Biochemist: The target is bacterial GTP cyclohydrolase 1: MTRTPQPSNFPEGPMPDSHRGETTSGEQNMEQLERAFELLIEGLGLDRSDSHLQDTPRRAAEAWAKELCAGLNGPQFRLTTFPVESEADSSMVALQQIPVKSICAHHLLPILGWATVAYVPNGQLCGLSKLSRVVDHFARRPQVQERLTNQIADFLQTGLHPQGVAVQVKASHMCMELRGVNHTGLMTTSTLRGVFLEDTTLREEFMQLANNGK

The starting nanobody, numbered sequentially along its chain, is: QVQLQESGGGLVQAGGSLRLSCTTSGRTSSIYELSWFRQAPGEEREFVGAIYPKYGATDYADSVKGRFTISRDNAKNTFYLQMNSLKTEDTAVYYCAAFVRISSSYLYFFIYWGQGTQVTVSS

Structural biologist: All the structures and outcomes here are computed predictions, not measurements.

Biochemist: What happens with Glu33Ile and Leu107Arg in the binder?

Structural biologist: Glu33, in CDR1, hydrogen-bonds to target Ser129 and the backbone of Leu128 and Ser129. Leu107, in CDR3, rests on target Val93 and pairs its backbone with Ala94. The mutant is expected to reduce affinity sharply, and its placement is uncertain. Isoleucine cannot make glutamate's hydrogen bonds, and arginine probably suits the nonpolar contact poorly.

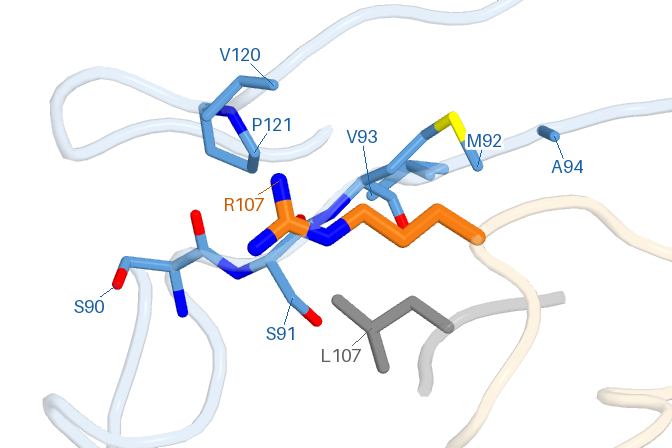
Leu107Arg overlaid on the earlier pose near target Met92, Val93 and Ala94, with the old side chain gray, the new orange and the target blue. Only one of the repeated predictions is pictured each time, with dashes for its possible hydrogen bonds; the text follows the consensus of the predictions, so the two can differ.

Biochemist: And aromatic rings there, Glu33Phe and Leu107Trp?

Structural biologist: The same contacts with target Leu128, Ser129 and Val93 are at stake. A large drop in affinity is again expected, with no reliable binding geometry. Lost hydrogen bonds or added bulk could be responsible.

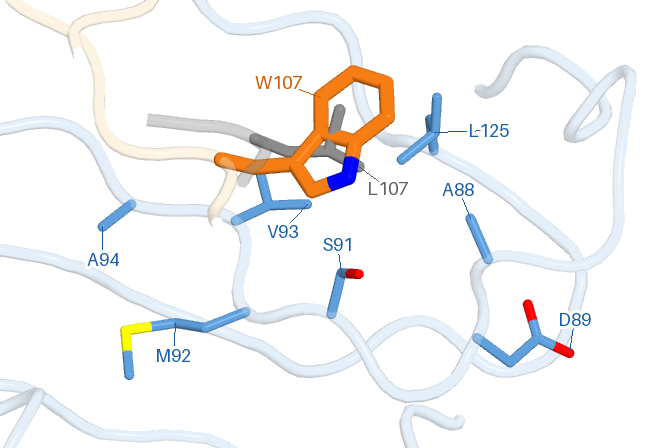
Leu107Trp beside target Asp89, Met92 and Val93.

Biochemist: What about Phe99Leu with Leu107Gly?

Structural biologist: Phe99, in CDR3, lies against target Leu95, Leu128 and Ser129, while binder Leu107 covers Val93. This pair is expected to reduce affinity greatly. The new contacts are unclear, but both replacements remove nonpolar surface that probably helps seat the loop.

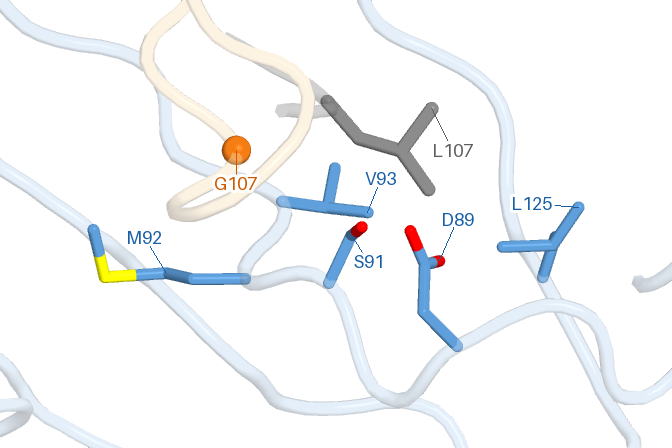
Leu107Gly near target Met92, Val93 and Leu125.

Biochemist: And Phe99Leu alone?

Structural biologist: Now only the ring against target Leu95, Leu128 and Ser129 changes. That is expected to reduce affinity, though less severely. No dependable complex emerges, but leucine may be too small to fill the ring's place.

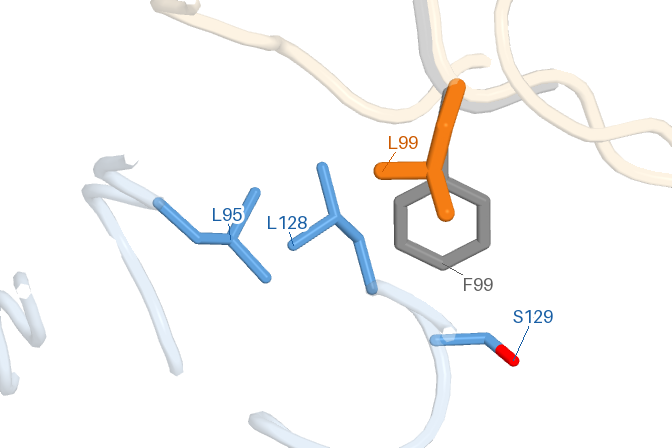
Phe99Leu with target Leu95, Leu128 and Ser129.

Biochemist: In CDR2, what do Tyr52Phe and Asp59Gly do?

Structural biologist: Tyr52 touches target Phe82 and Gly127. Asp59 hydrogen-bonds to target Thr80 and forms a salt bridge with Lys130. The mutant is expected to reduce affinity, so the starting design remains the current lead. Without a trustworthy structure, the contacts cannot show which replacement is responsible.

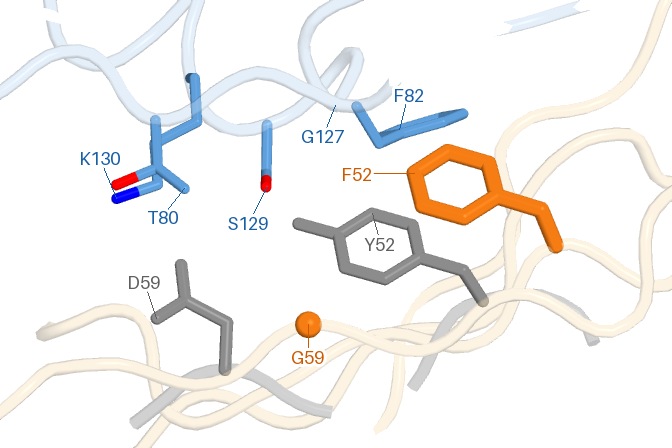
Tyr52Phe and Asp59Gly near target Thr80, Phe82 and Lys130.

Biochemist: How about Asp59Leu with Phe110Gln?

Structural biologist: Asp59 holds target Thr80 and Lys130, and Phe110, in CDR3, leans on target Gln97. Together the replacements are expected to enhance affinity, making this the current lead. Leu59 only grazes target Thr80 and Phe82, but Gln110 contacts target Gln96 and hydrogen-bonds to Gln97. Framework Glu44 also gains a backbone hydrogen bond with target Lys66. A polar partner for those glutamines may outweigh the lost salt bridge.

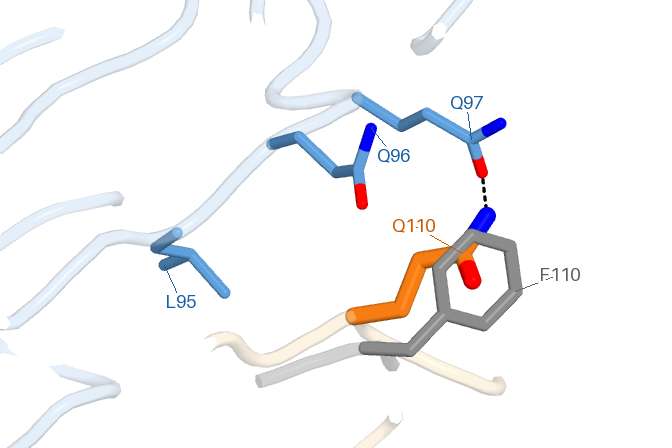
Phe110Gln beside target Leu95, Gln96 and Gln97.

Biochemist: On that background, what of Glu33Leu and Leu107Gly?

Structural biologist: Glu33 bonds to the target's Leu128–Ser129 backbone, and Leu107 sits on target Val93. Expected affinity falls steeply. The binder cannot be placed with confidence, plausibly because it loses a polar anchor and a nonpolar contact together.

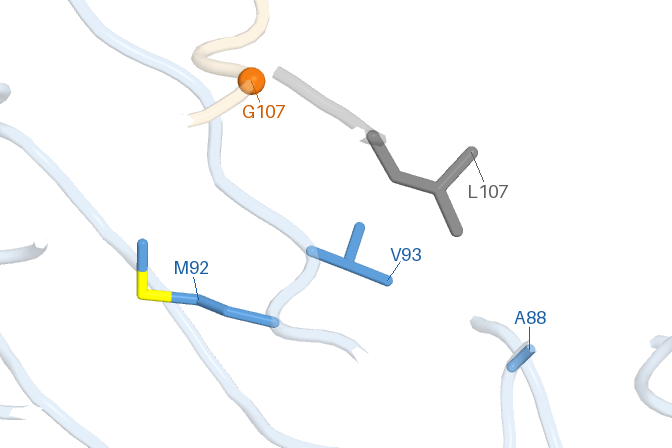
Leu107Gly overlaid on the earlier pose near target Ala88, Met92 and Val93.

Biochemist: What about Tyr32Trp and Ala57Trp?

Structural biologist: Tyr32, in CDR1, touches target Leu128, and Ala57, in CDR2, touches target Pro7. This mutant is expected to enhance affinity and becomes the current lead. Trp32 stays on target Leu128, Trp57 meets target Phe82, and framework Phe37 gains contact with target Ser129. The new aromatic packing may help, though neither tryptophan can be credited separately.

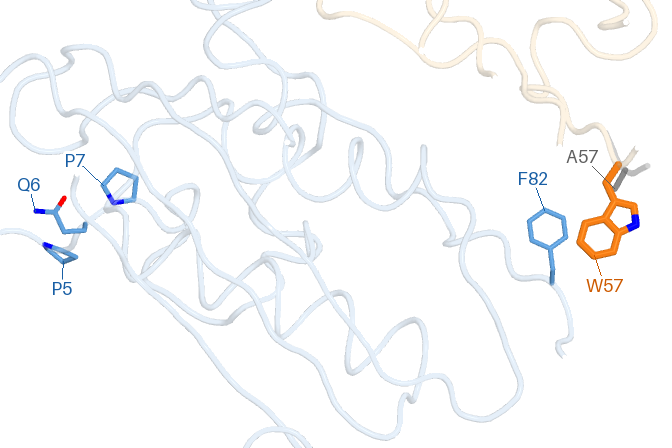
Ala57Trp with target Pro7 and Phe82.

Biochemist: And Glu33Leu with Ile102Leu?

Structural biologist: Glu33 hydrogen-bonds to target Leu128 and Ser129, whereas Ile102, in CDR3, merely brushes target Gln96 and Leu209. The pair is expected to reduce affinity sharply, and leaves the geometry unresolved. Losing Glu33 seems the likelier cause, given how little Ile102 touches.

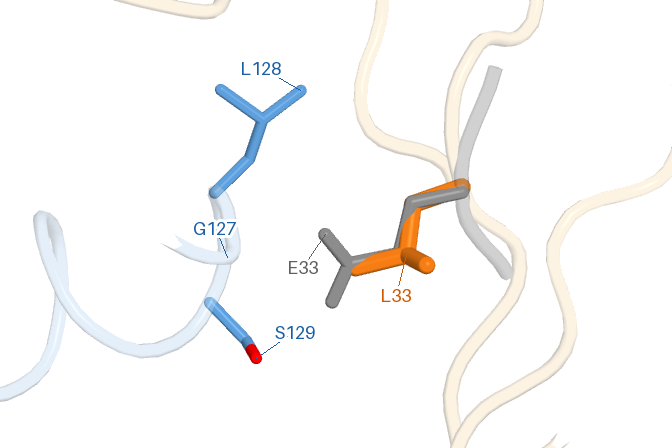
Glu33Leu overlaid on the earlier pose beside target Gly127, Leu128 and Ser129.

Biochemist: What do Phe99Ala and Phe109Tyr do?

Structural biologist: Both binder rings lie on target Leu95 and Leu128. Phe109 also touches target Val93 and pairs its backbone with Ala94 and Gln96. A large loss of affinity is expected. The new arrangement is uncertain, but alanine probably leaves a hollow in this nonpolar cluster, and tyrosine's hydroxyl may add a cost.

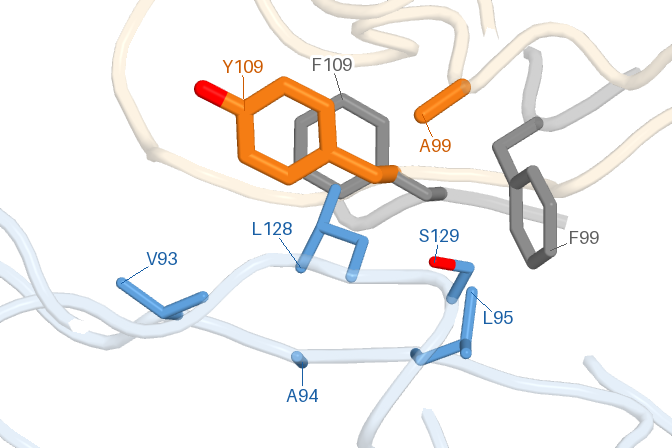
Phe109Tyr and Phe99Ala near target Val93, Leu95 and Leu128.

Biochemist: How about Tyr52Ile and Tyr108Val?

Structural biologist: Tyr52 rests on target Phe82. Tyr108, in CDR3, contacts target Met92 and Leu209 and hydrogen-bonds to Glu205. These replacements are expected to enhance affinity greatly, and both enter the current lead. Ile52 keeps target Phe82, while Val108 meets target Ala94, Gln96 and Leu209. Binder Glu33, Tyr55 and Tyr106 gain contacts with target Gly127, Leu125 and Glu205, respectively, although binder Phe37 leaves Ser129. The smaller, branched side chains may let the loops settle closer, but their shares cannot be separated.

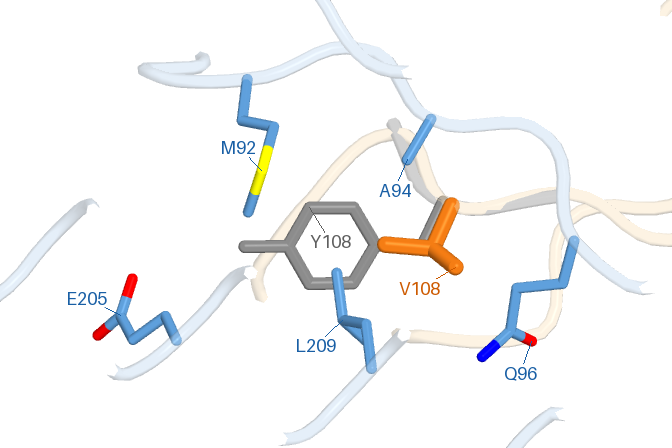
Tyr108Val among target Met92, Ala94, Gln96, Glu205 and Leu209.

Biochemist: What does Leu59Asp do by itself?

Structural biologist: Leu59 makes only glancing contact with target Thr80 and Lys130. Returning to aspartate is expected to enhance affinity, and the current lead adopts it. The salt bridge to target Lys130 returns, probably explaining the gain. Binder Trp32 and Tyr55 also reach target Asp89, and Tyr55 hydrogen-bonds to the backbone of target Glu85. This suggests that the earlier gain with Gln110 comes despite Leu59.

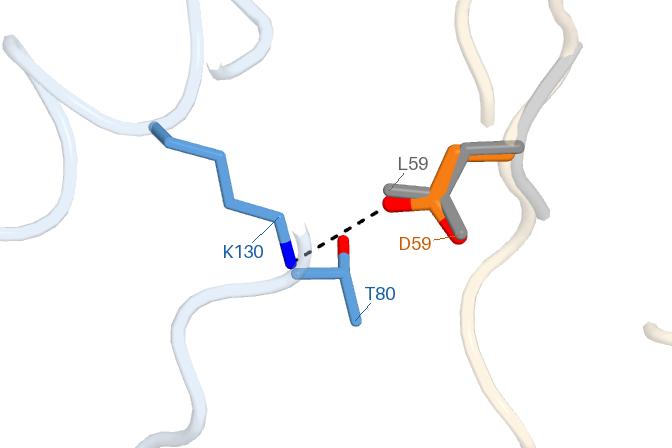
Leu59Asp beside target Thr80 and Lys130.

Biochemist: And Glu33Asp with Ile102Leu?

Structural biologist: Glu33 lies against target Gly127 and hydrogen-bonds to Leu128 and Ser129, while Ile102 skims target Gln96. The mutant is expected to reduce affinity greatly. Asp33 keeps the bond to target Leu128 but loses Ser129, and Leu102 remains peripheral. Binder Lys54 loses its salt bridge to target Asp89, among other shifts, while binder Asp62 gains one with target Arg78. Aspartate has the same charge as glutamate but is one carbon shorter, so reach probably matters here.

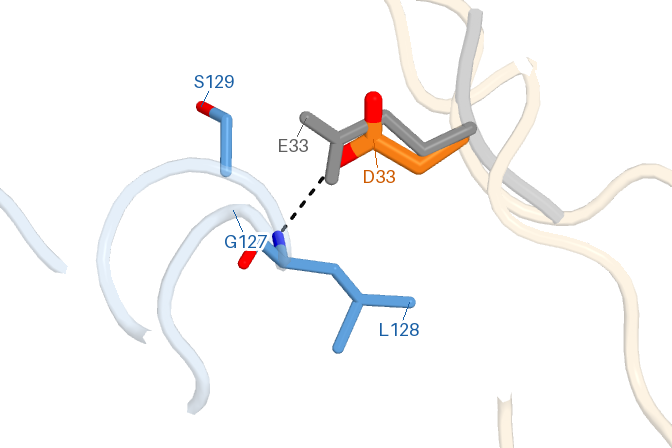
Glu33Asp with target Gly127, Leu128 and Ser129.

Biochemist: What about Trp57Ala and Leu107Ala?

Structural biologist: Trp57 covers target Phe82 and Gly127. Leu107 touches target Asp89 and Val93, with backbone bonds to Met92 and Ala94. The alanines are expected to reduce affinity. They keep the backbone bonds and still touch target Phe82 and Val93, but lose Gly127 and Asp89. Thinner packing at either site could explain the decline.

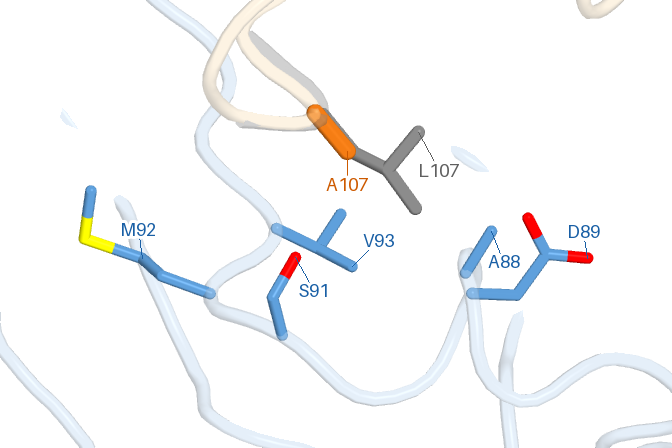
Leu107Ala near target Asp89, Met92 and Val93.

Biochemist: And Ala50Gly with Phe109Tyr?

Structural biologist: Ala50, in CDR2, scarcely reaches target Ser129. Phe109 rests on target Leu128, with backbone bonds to Ala94 and Gln96. Affinity is expected to fall. Gly50 has no lasting contact, while Tyr109 keeps the old ring's contacts and adds target Val93. Elsewhere, binder Trp32 and Lys54 lose target Asp89, and binder Glu33 stops packing against Leu128. The local contacts explain little, though a looser backbone or a poorly accommodated hydroxyl might contribute.

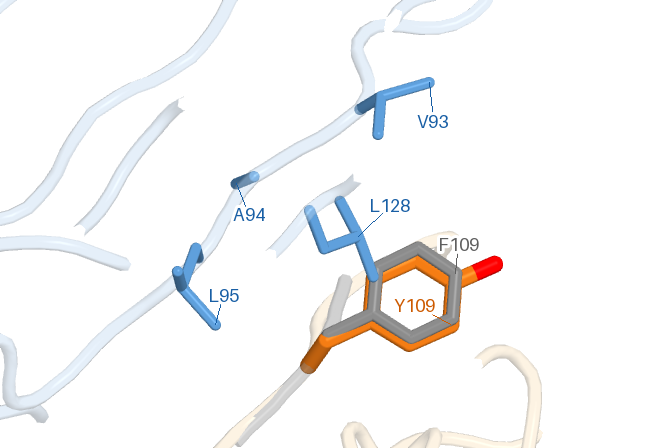
Phe109Tyr beside target Val93, Ala94, Leu95 and Leu128.

Biochemist: Which design comes out best overall?

Structural biologist: It is the current lead, carrying Tyr32Trp, Tyr52Ile, Ala57Trp, Tyr108Val and Phe110Gln, with Asp59 restored. Together these are expected to enhance affinity greatly over the start, and the interface is predicted with confidence.

Its sequence is: QVQLQESGGGLVQAGGSLRLSCTTSGRTSSIWELSWFRQAPGEEREFVGAIIPKYGWTDYADSVKGRFTISRDNAKNTFYLQMNSLKTEDTAVYYCAAFVRISSSYLVFQIYWGQGTQVTVSS

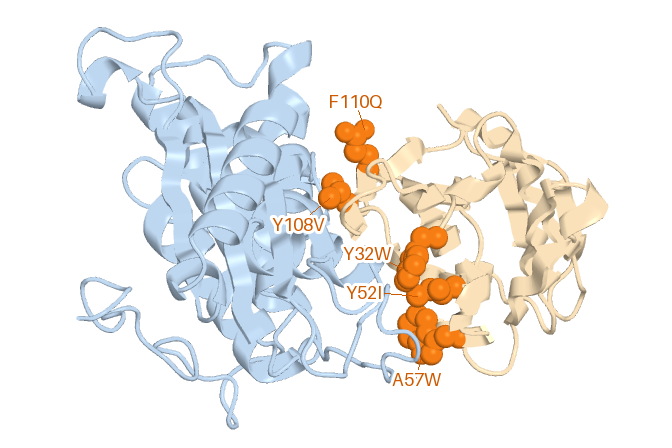
The whole final complex, with the target pale blue, the binder pale orange and side chains that differ from the start as orange spheres.

Biochemist: So what does this target want from a binder?

Structural biologist: The predictions favor glutamate at binder position 33, long enough to hydrogen-bond to target Leu128 and Ser129, and aspartate at 59, facing target Lys130. They favor a CDR3 whose backbone pairs with target Met92, Ala94 and Gln96, while binder Phe99, Leu107 and Phe109 cover the nonpolar patch of target Val93, Leu95 and Leu128.

Less certainly, since these come in pairs, they favor compact branched side chains at binder positions 52 and 108, tryptophans at 32 and 57, and glutamine at 110. They argue against a shorter or nonpolar residue at 33 and against shrinking Phe99. Every mutant that replaces Leu107 or puts tyrosine at 109 also has lower predicted affinity, though always alongside another replacement.